# Supplementary note: sequence changes in a two-helix binder against calmodulin

## The site and the starting design

The target is calmodulin from Eimeriorina, a calcium sensor that recognizes many partner proteins by closing around their helices. The chemical problem is a mixed surface. Leucine, phenylalanine, methionine and valine side chains line a greasy groove, while acidic and basic residues stand around its edges. A binder must bury enough hydrophobic surface to hold on, and must also place its polar and charged groups where they meet suitable partners.

Target sequence: MASTARLREAFALFDRDGDGELTASEALLALRSTGVVVSSEESDGMPASMSWEQFEGWVSKKMSGANPEADLIKSFKVFDTKGDGTLSTDELTQVIKTLGDLLTDDEVDKMIQDADPNKTGRINYAQFVKVLLSN

Starting binder sequence: SILEILIEKLEELDEEAEEIIELIKEGGDEEEVEEKVKDFIKLYAAVSIALAMKLWYEIRRLRRRQ

Folding the sequences together gives this model.
């Protein structure tokens, strides 16, 4: 839970000279310290410095758009190097196995069969996220 | 428990974020900071995906028992 008080504390941590502004790099770290996910596209769009009002406005916009479906799609997009809305089944398997033995090989195979029943080798992750969240 | 493992990974991510902040406070190299941030984002995304998949699998497995 990111409160206004926590946001103010994060901003103040990086505003060491007390002039009320952070550099883009400092603001990015302050945003992430509050649990806000910031993409590289979003970080490229940040102003060179931010006042408290700009920082608060940026966070407020991000929090007002909270959407578990959209957030999970963004996580898949991190690995979508082609930018075409799909991942290969090999790429998805590698992502899952990075975290160790969370899922067995059989469990992964079953999920991939459900996600790619025609064995195309590609998974449309926007559609897959809808399946994951629907139960 | 697998859920406990995922929670520990999320806590490790929080610690990594604090290390990045400290690197910046000490005047750390911007290129090194950028690489650490990129690696952090990838790990966070991987954890989010794996958690969603594991939860989906467990719920489906329980439903098969009914």
């Amino acid at each position: 839970m990111a409160s206004t008080a926590r946001l103010r504390e994060a901003f103040a941590l990086f505003d060491r000279d007390g002039d009320g502004e952070l550099t883009a790099s400092e603001a990015l770290l302050a945003l992430r310290s509050t649990g806000v996910v910031v993409s590289s596209e979003e970080s490229d769009g940040m102003p060179a410095s931010m006042s408290w009002e700009q920082f608060e406005g940026w966070v407020s916009k991000k929090m007002s758009g909270a959407n578990p479906e959209a957030d999970l799609i963004k996580s898949f997009k991190v690995f979508d190097t082609k930018g075409d809305g799909t991942l290969s089944t090999d790429e998805l398997t590698q992502v899952i196995k990075t975290l160790g033995d969370l899922l067995t090989d059989d469990e992964v195979d079953k999920m991939i069969q459900d996600a790619d029943p025609n064995k195309t080798g590609r998974i449309n992750y926007a559609q897959f996220v809808k399946v994951l969240l629907s139960n | 428990s697998i859920l406990e493992i995922l929670i520990e990974k999320l806590e490790e991510l929080d610690e990594e974020a604090e290390e990045i902040i400290e690197l910046i406070k000490e005047g750390g190299d911007e290129e090194e900071v950028e690489e650490k941030v990129k690696d952090f984002i990838k790990l966070y995304a991987a954890v989010s995906i794996a958690l969603a998949m594991k939860l989906w699998y467990e719920i489906r497995r329980l439903r098969r028992r009914q």

The starting design is a 66-residue minibinder. Its helix 2 carries most of the interface. Binder Ile41, Ala45 and Ile49 lie against target Val78, Ser75 and Phe79, and binder Met53 and Trp56 reach Met111 and Leu132. Binder Lys54 and Arg60 form salt bridges with target Glu107 and Asp114. Helix 1 adds Leu6 against target Leu102, and Ile21 against Phe14 and Leu29.

Every structure and every ranking here comes from computation; no experiment stands behind them, and whether any of these sequences truly binds is unknown. Each mutant is compared with the parent sequence, meaning the best-ranked design up to that point.

## The start of helix 1 and the middle of helix 2

Ile2Pro + Leu51Ala, in the first turn of helix 1 and midway along helix 2, ranks better than the starting design and becomes the parent sequence. Binder Ile2 has only a light touch on target Leu102, whereas Pro2 rests firmly against it. Leu51 has no lasting contact; Ala51 settles on target Ser33. A smaller side chain may simply fit more closely at position 51, but the two edits are not separated.

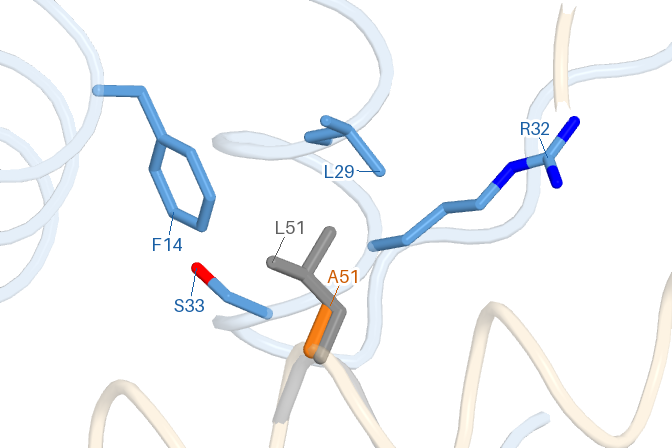
Leu51Ala near target Phe14, Leu29, Arg32 and Ser33, with the old side chain in gray (old binder laid onto the new pose), the new one in orange and target residues in blue. The close-ups each come from a single predicted structure, whose polar contacts are dashed; the description keeps to bonds found in a majority of the models.

Leu3Tyr + Met53Tyr, one edit on each helix, ranks level with the parent sequence and is not kept. Binder Leu3 contacts target Phe14 and Arg16; Tyr3 keeps Phe14 but exchanges Arg16 for Leu29. At position 53, tyrosine gains hydrogen bonds to Asp114 and to the backbone of Lys110 and Met111, yet loses methionine's contact with Ile96. The polar gains and the hydrophobic loss plausibly offset each other.

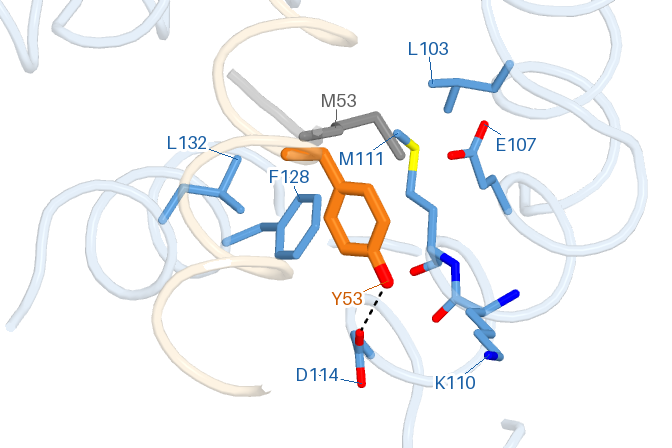
Met53Tyr among target Leu103, Glu107, Lys110, Met111, Asp114, Phe128 and Leu132.

Leu6Ile + Leu43Gln, again split between the helices, ranks lower than the parent sequence, which stands. Binder Leu6 touches target Leu29 and Leu102, but Ile6 holds only Leu102. Leu43 brushes target Leu99, and Gln43 has no steady contact at all. Reduced hydrophobic contact at both positions is a reasonable explanation, though the pair cannot show which edit matters more.

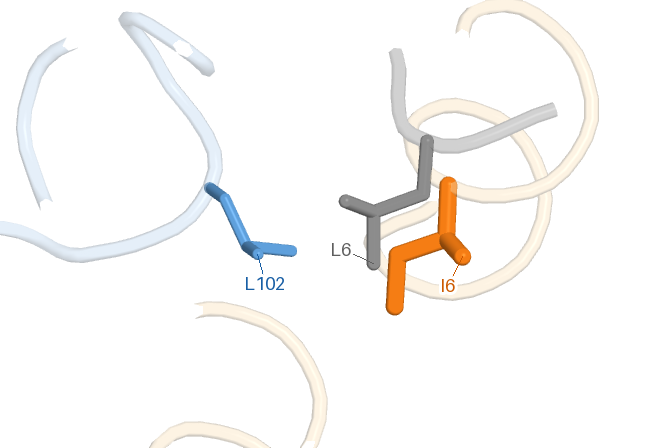
Leu6Ile beside target Leu102, with the old binder laid onto the new pose.

## The far end of helix 2

Leu62Arg + Arg63His, close to the binder's C-terminus, ranks about equal to the parent sequence and is set aside. Binder Leu62 has no steady partner, while Arg62 forms a salt bridge with target Glu9. Arg63 hydrogen-bonds to the backbone of target Asn135 and lies against that residue; His63 loses both contacts. One polar anchor appears to be traded for another.

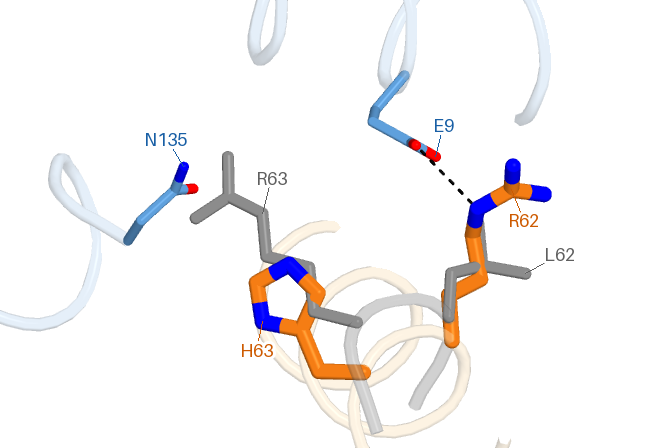
Leu62Arg and Arg63His near target Glu9 and Asn135.

## Positions 48 to 50 and the phenylalanine pocket

Pro2Lys + Ile49Ala, at the start of helix 1 and in the middle of helix 2, ranks worse than the parent sequence and is dropped. Lys2 keeps contact with target Leu102 and adds a hydrogen bond to the backbone of Asp101. Binder Ile49 lies against target Ser75, Phe76 and Phe79, of which Ala49 retains only Phe76. The lost hydrophobic surface at position 49 is the likelier weakness, but the edits are tested only together.

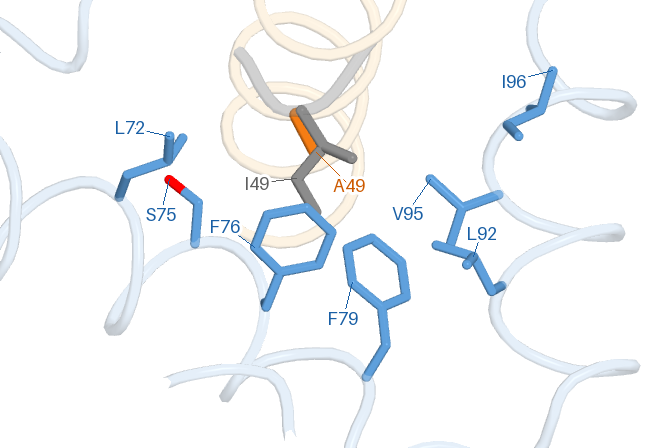
Ile49Ala facing target Leu72, Ser75, Phe76, Phe79, Leu92, Val95 and Ile96.

Lys9Ile + Ser48Asp, on helix 1 and helix 2, makes no real difference to the ranking, so the parent sequence remains. Position 9 touches target Leu99 with either side chain. Binder Ser48 lightly grazes target Arg32, Leu72 and Ser75; Asp48 forms a salt bridge with Arg32 and a hydrogen bond to Ser75. Meanwhile, binder Tyr44 loses its hydrogen bond to the backbone of target Val38, which may offset part of the gain.

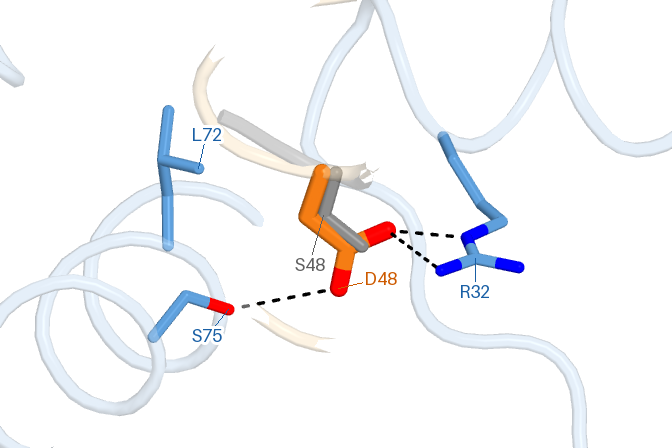
Ser48Asp near target Arg32, Leu72 and Ser75.

Glu4Thr + Ala50Leu, on the first turn of helix 1 and midway along helix 2, ranks on a par with the parent sequence and is not carried forward. Binder Glu4 forms a salt bridge with target Arg16, which Thr4 reduces to a faint contact. Ala50 only skims target Ile96, Leu99 and Leu102, while Leu50 contacts all three fully. Added hydrophobic contact and a lost charge pair may cancel.

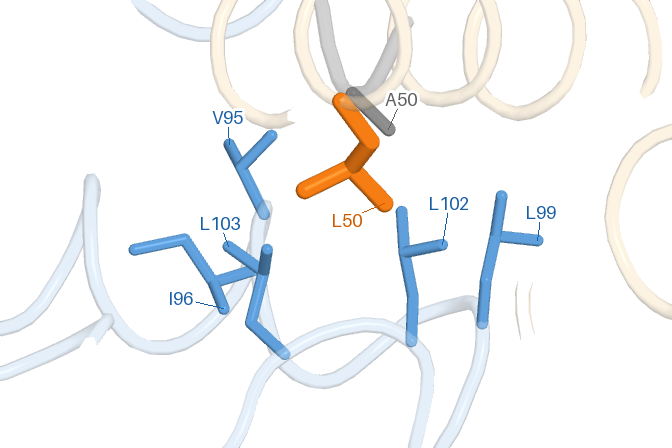
Ala50Leu against target Val95, Ile96, Leu99, Leu102 and Leu103.

Lys9Trp + Ile49Phe, two larger aromatic side chains on opposite helices, ranks far worse than the parent sequence and is rejected. In the parent, binder Lys9 meets target Leu99, and Ile49 meets Ser75, Phe76 and Phe79. For the mutant, the prediction does not settle on a trustworthy placement, so its contacts cannot be read. Excess bulk is a possible cause, but neither edit can be singled out.

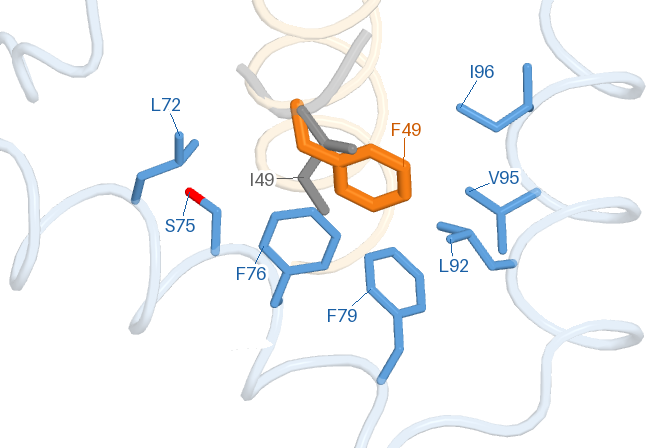
Ile49Phe in the region of target Leu72, Ser75, Phe76, Phe79, Leu92, Val95 and Ile96.

## Position 47 and the helix 1 contact with Phe14

Val47Phe + Tyr57His, both on helix 2, ranks much the same as the parent sequence, which is retained. Binder Val47 makes slight contact with target Leu29, Arg32 and Leu99, and Phe47 presses more fully on all three. His57 keeps Glu107, adds Met111 and hydrogen-bonds to the backbone of Glu107. On helix 1, however, Pro2, Ile5 and Lys9 each lose a contact, which may balance the local gains.

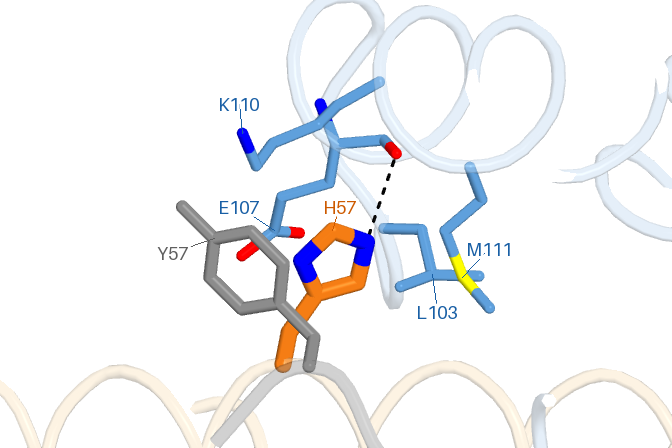
Tyr57His beside target Leu103, Glu107, Lys110 and Met111.

Leu3Tyr + Val47Arg, at the start of helix 1 and in the middle of helix 2, ranks lower than the parent sequence and goes no further. Tyr3 leaves target Phe14 and Arg16 for Leu13. Arg47 stays on Leu99 but gives up the light contacts with Leu29 and Arg32. Placing a positive charge near target Arg32 may be unfavorable; since Leu3Tyr is also present, that remains a suspicion.

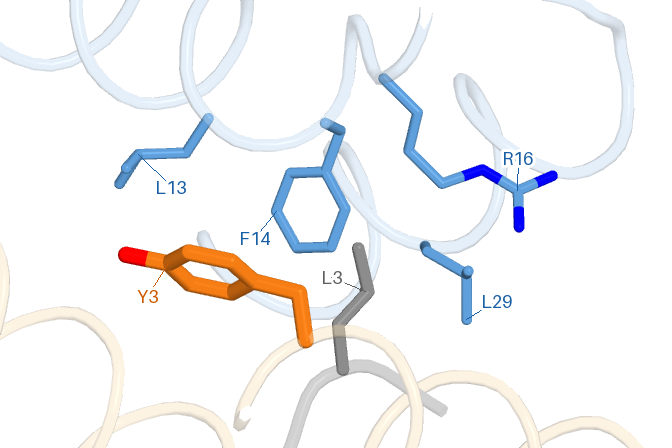
Leu3Tyr near target Leu13, Phe14, Arg16 and Leu29.

Leu3Trp + Ser48Glu, at those same regions of the two helices, ranks about even with the parent sequence and is not adopted. Trp3 keeps target Phe14 and Arg16 and adds Leu29. Glu48 forms a salt bridge with target Arg32, as opposite charges should. Binder Tyr44 nevertheless loses its contact with Arg32 and its hydrogen bond to the backbone of Val38, a possible reason for the flat result.

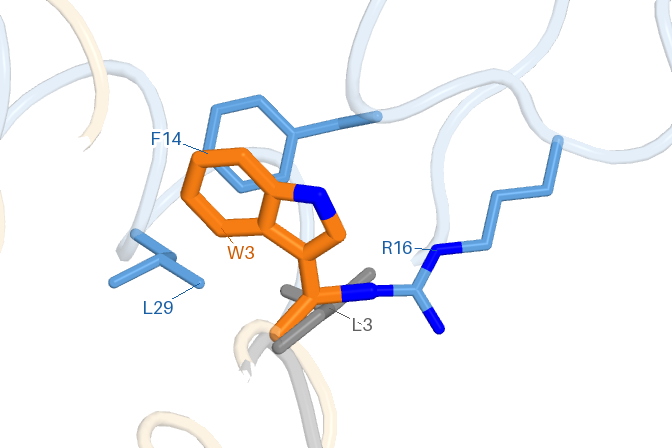
Leu3Trp against target Phe14, Arg16 and Leu29.

## The flanks of helix 2

Ile41Arg + Ala52Asn, both on helix 2, leaves the ranking essentially unchanged, and the parent sequence continues. Binder Ile41 rests on target Val78, which Arg41 hardly reaches. Ala52 contacts target Ser33 and Leu72; Asn52 keeps Leu72 and gains a hydrogen bond to Arg6. Weaker hydrophobic contact at one position may be offset by the polar contact at the other.

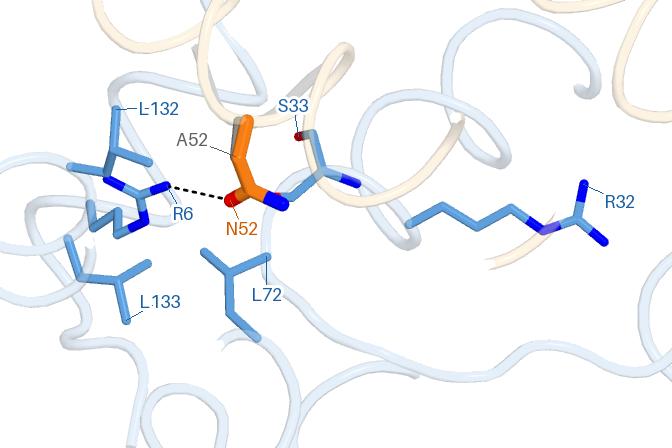
Ala52Asn near target Arg6, Arg32, Ser33, Leu72, Leu132 and Leu133.

Leu10Met + Tyr44His, one edit on each helix, ranks close to the parent sequence and is not taken up. Leu10 touches target Ser25 and Leu29, whereas Met10 touches Leu28, Leu29 and Arg32. His44 preserves both the contact and the hydrogen bond with target Arg32, but loses tyrosine's hydrogen bond to the backbone of Val38. Both replacements keep much of the original chemistry, which fits the small effect.

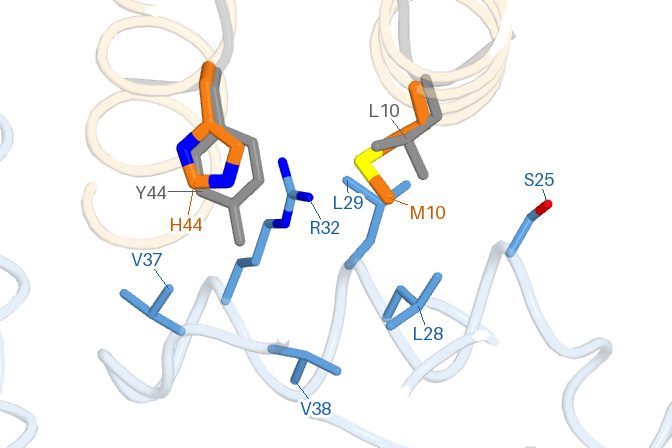
Leu10Met and Tyr44His around target Ser25, Leu28, Leu29, Arg32, Val37 and Val38.

Leu43Tyr, a single edit on helix 2, ranks worse than the parent sequence and is discarded. Binder Leu43 only grazes target Leu99, and Tyr43 actually makes the firmer contact. Elsewhere, Met53 loses target Phe128 and Ile59 loses Arg6. The local contact does not explain the drop, and the distant losses are modest clues at best.

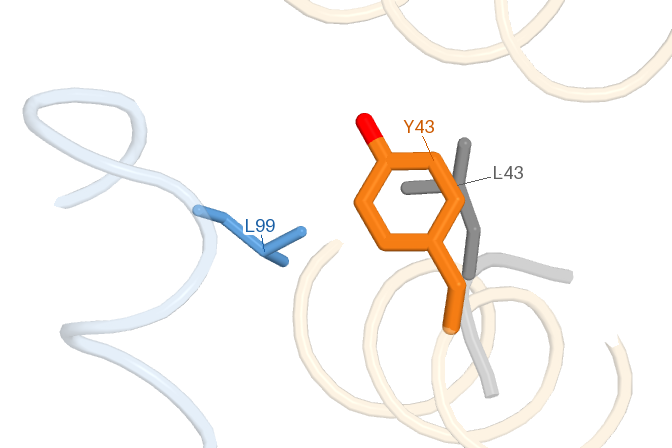
Leu43Tyr beside target Leu99.

## The target's C-terminal end and the Phe14 edge

Trp56His, a single edit toward the end of helix 2, ranks higher than the parent sequence and is carried forward. Trp56 lies against target Met111, Asp114, Val131 and Leu132 and hydrogen-bonds to the backbone of Val131. His56 gives up Met111 and Asp114 but hydrogen-bonds to the backbone of both Val131 and Leu132. Neighboring Tyr57 picks up Met111 and Lys110. A smaller side chain that remains polar seems to suit this spot.

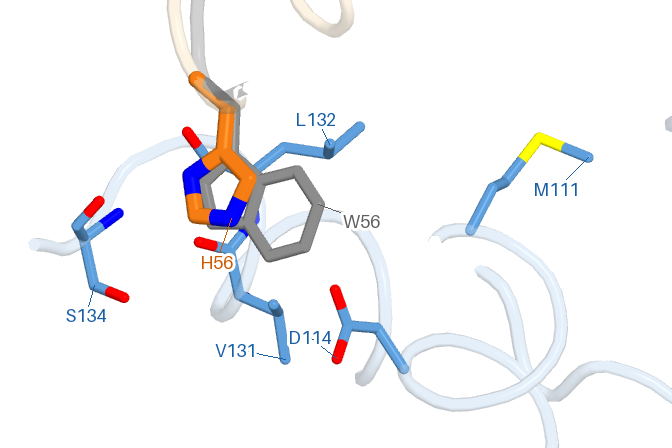
Trp56His near target Met111, Asp114, Val131, Leu132 and Ser134.

Leu3Thr + Lys42Arg, at the start of each helix's contact surface, ranks better than the parent sequence, and both edits are retained. Thr3 keeps target Phe14 and Arg16 while adding a hydrogen bond to the backbone of Leu13. Arg42 holds Phe79, as Lys42 does, and also reaches Val78. Binder Ile7 gains Glu26 and Leu29. Threonine's ability to combine polar and nonpolar contact may help, but the credit stays shared.

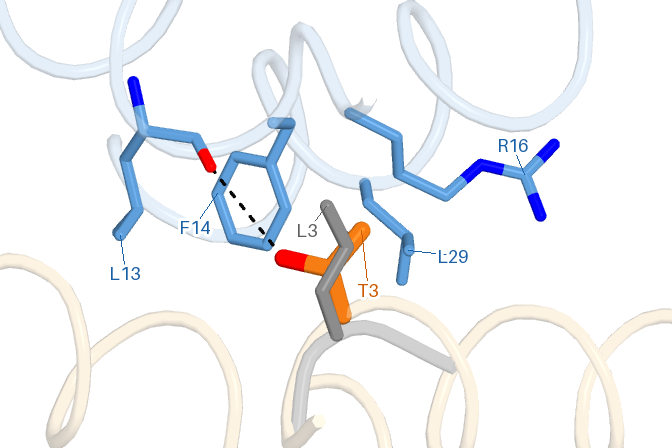
Leu3Thr near target Leu13, Phe14, Arg16 and Leu29.

Leu55Met + His56Leu, adjacent on helix 2, ranks lower than the parent sequence and is left out. Met55 keeps target Arg6, Ala10, Leu13 and Ser33 but loses Glu9. Leu56 retains Leu132 alone, without His56's contact with Val131 or its two backbone hydrogen bonds. Leucine cannot replace those hydrogen bonds, a likely but unisolated cause of the decline.

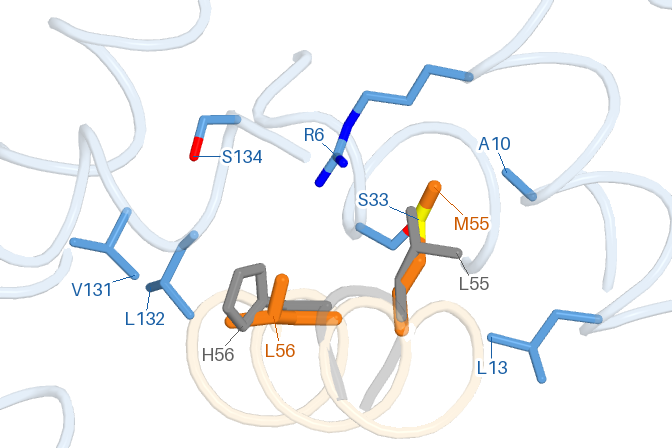
Leu55Met and His56Leu near target Arg6, Ala10, Leu13, Ser33, Val131, Leu132 and Ser134.

## Helix 2 between Ser75 and Leu99

Ser48Asn + Ala50Gly, two positions apart on helix 2, ranks better than the parent sequence and replaces it. Ser48 has only slight contacts with target Arg32, Leu72 and Ser75, while Asn48 hydrogen-bonds to Ser75. Gly50 still lightly touches Leu99 and Leu102 but not Ile96. Elsewhere, binder Leu6 gains Phe14, Ile49 gains Val95, and Lys9 gains a hydrogen bond to the backbone of Thr98. A better polar match at position 48 may contribute; glycine's share is unclear.

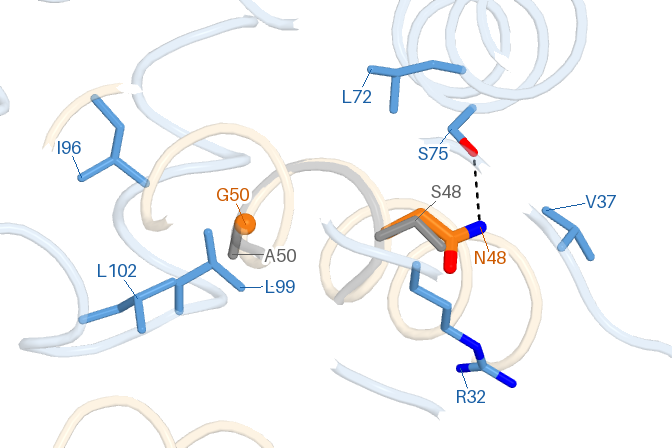
Ser48Asn and Ala50Gly near target Arg32, Val37, Leu72, Ser75, Ile96, Leu99 and Leu102.

## The final interface and what the site favors

This last mutant is the best design overall. It combines Ile2Pro + Leu3Thr + Lys42Arg + Ser48Asn + Ala50Gly + Leu51Ala + Trp56His, and it ranks far better than the starting design, with a confidently predicted interface.

Final binder sequence: SPTEILIEKLEELDEEAEEIIELIKEGGDEEEVEEKVKDFIRLYAAVNIGAAMKLHYEIRRLRRRQ

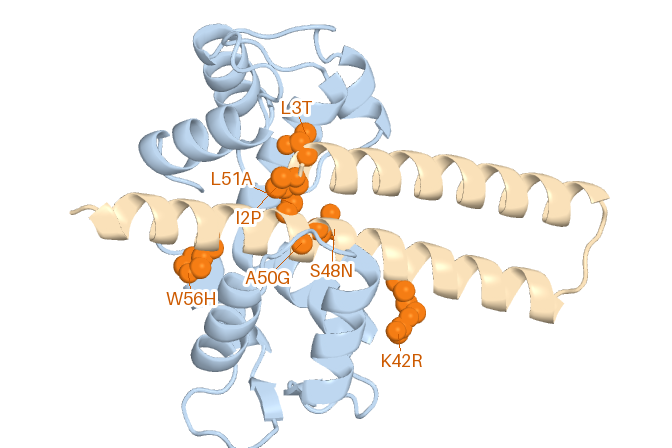
The whole final complex, with the target in pale blue, the binder in pale orange and the side chains that differ from the start shown as orange spheres.

The predictions favor a helix 2 that keeps medium-sized hydrophobic residues facing the groove. Ile49 sits against target Ser75, Phe76, Phe79 and Val95; alanine and phenylalanine both appear there in lower-ranked mutants, though always beside another edit. Leu43 is best left alone: tyrosine by itself ranks worse, and glutamine does so in a pair, even though the contacts do not show why. Leu55 fills the space between target Arg6, Glu9, Ala10, Leu13 and Ser33. Met53 suits the hydrophobic patch near Met111 and Leu132, where tyrosine is neutral in a pair.

Polar groups appear most useful where they have a definite partner. His56 has the clearest support, since changing tryptophan to histidine alone improves the ranking; leucine there loses the hydrogen bonds and falls, alongside Leu55Met. At position 48, asparagine belongs to an improved pair, while the acids form salt bridges with Arg32 without a net gain. Thr3 is likewise part of an improved pair, although tyrosine and tryptophan can also reach Phe14. Lys54 and Arg60 pair with target Glu107 and Asp114, a sensible charge match that no mutant tests.

Small residues are compatible with positions 50 and 51, but leucine at 50 is neutral in its pair, so small size is not a proven need. What to avoid, on present evidence, is trimming or enlarging Ile49, replacing Leu43, and giving up the hydrogen bonds at position 56. Arginine at 47 and tryptophan at 9 also deserve caution, as each occurs only in a lower-ranked pair. A new contact is not enough by itself: several mutants gain one locally and still rank no better.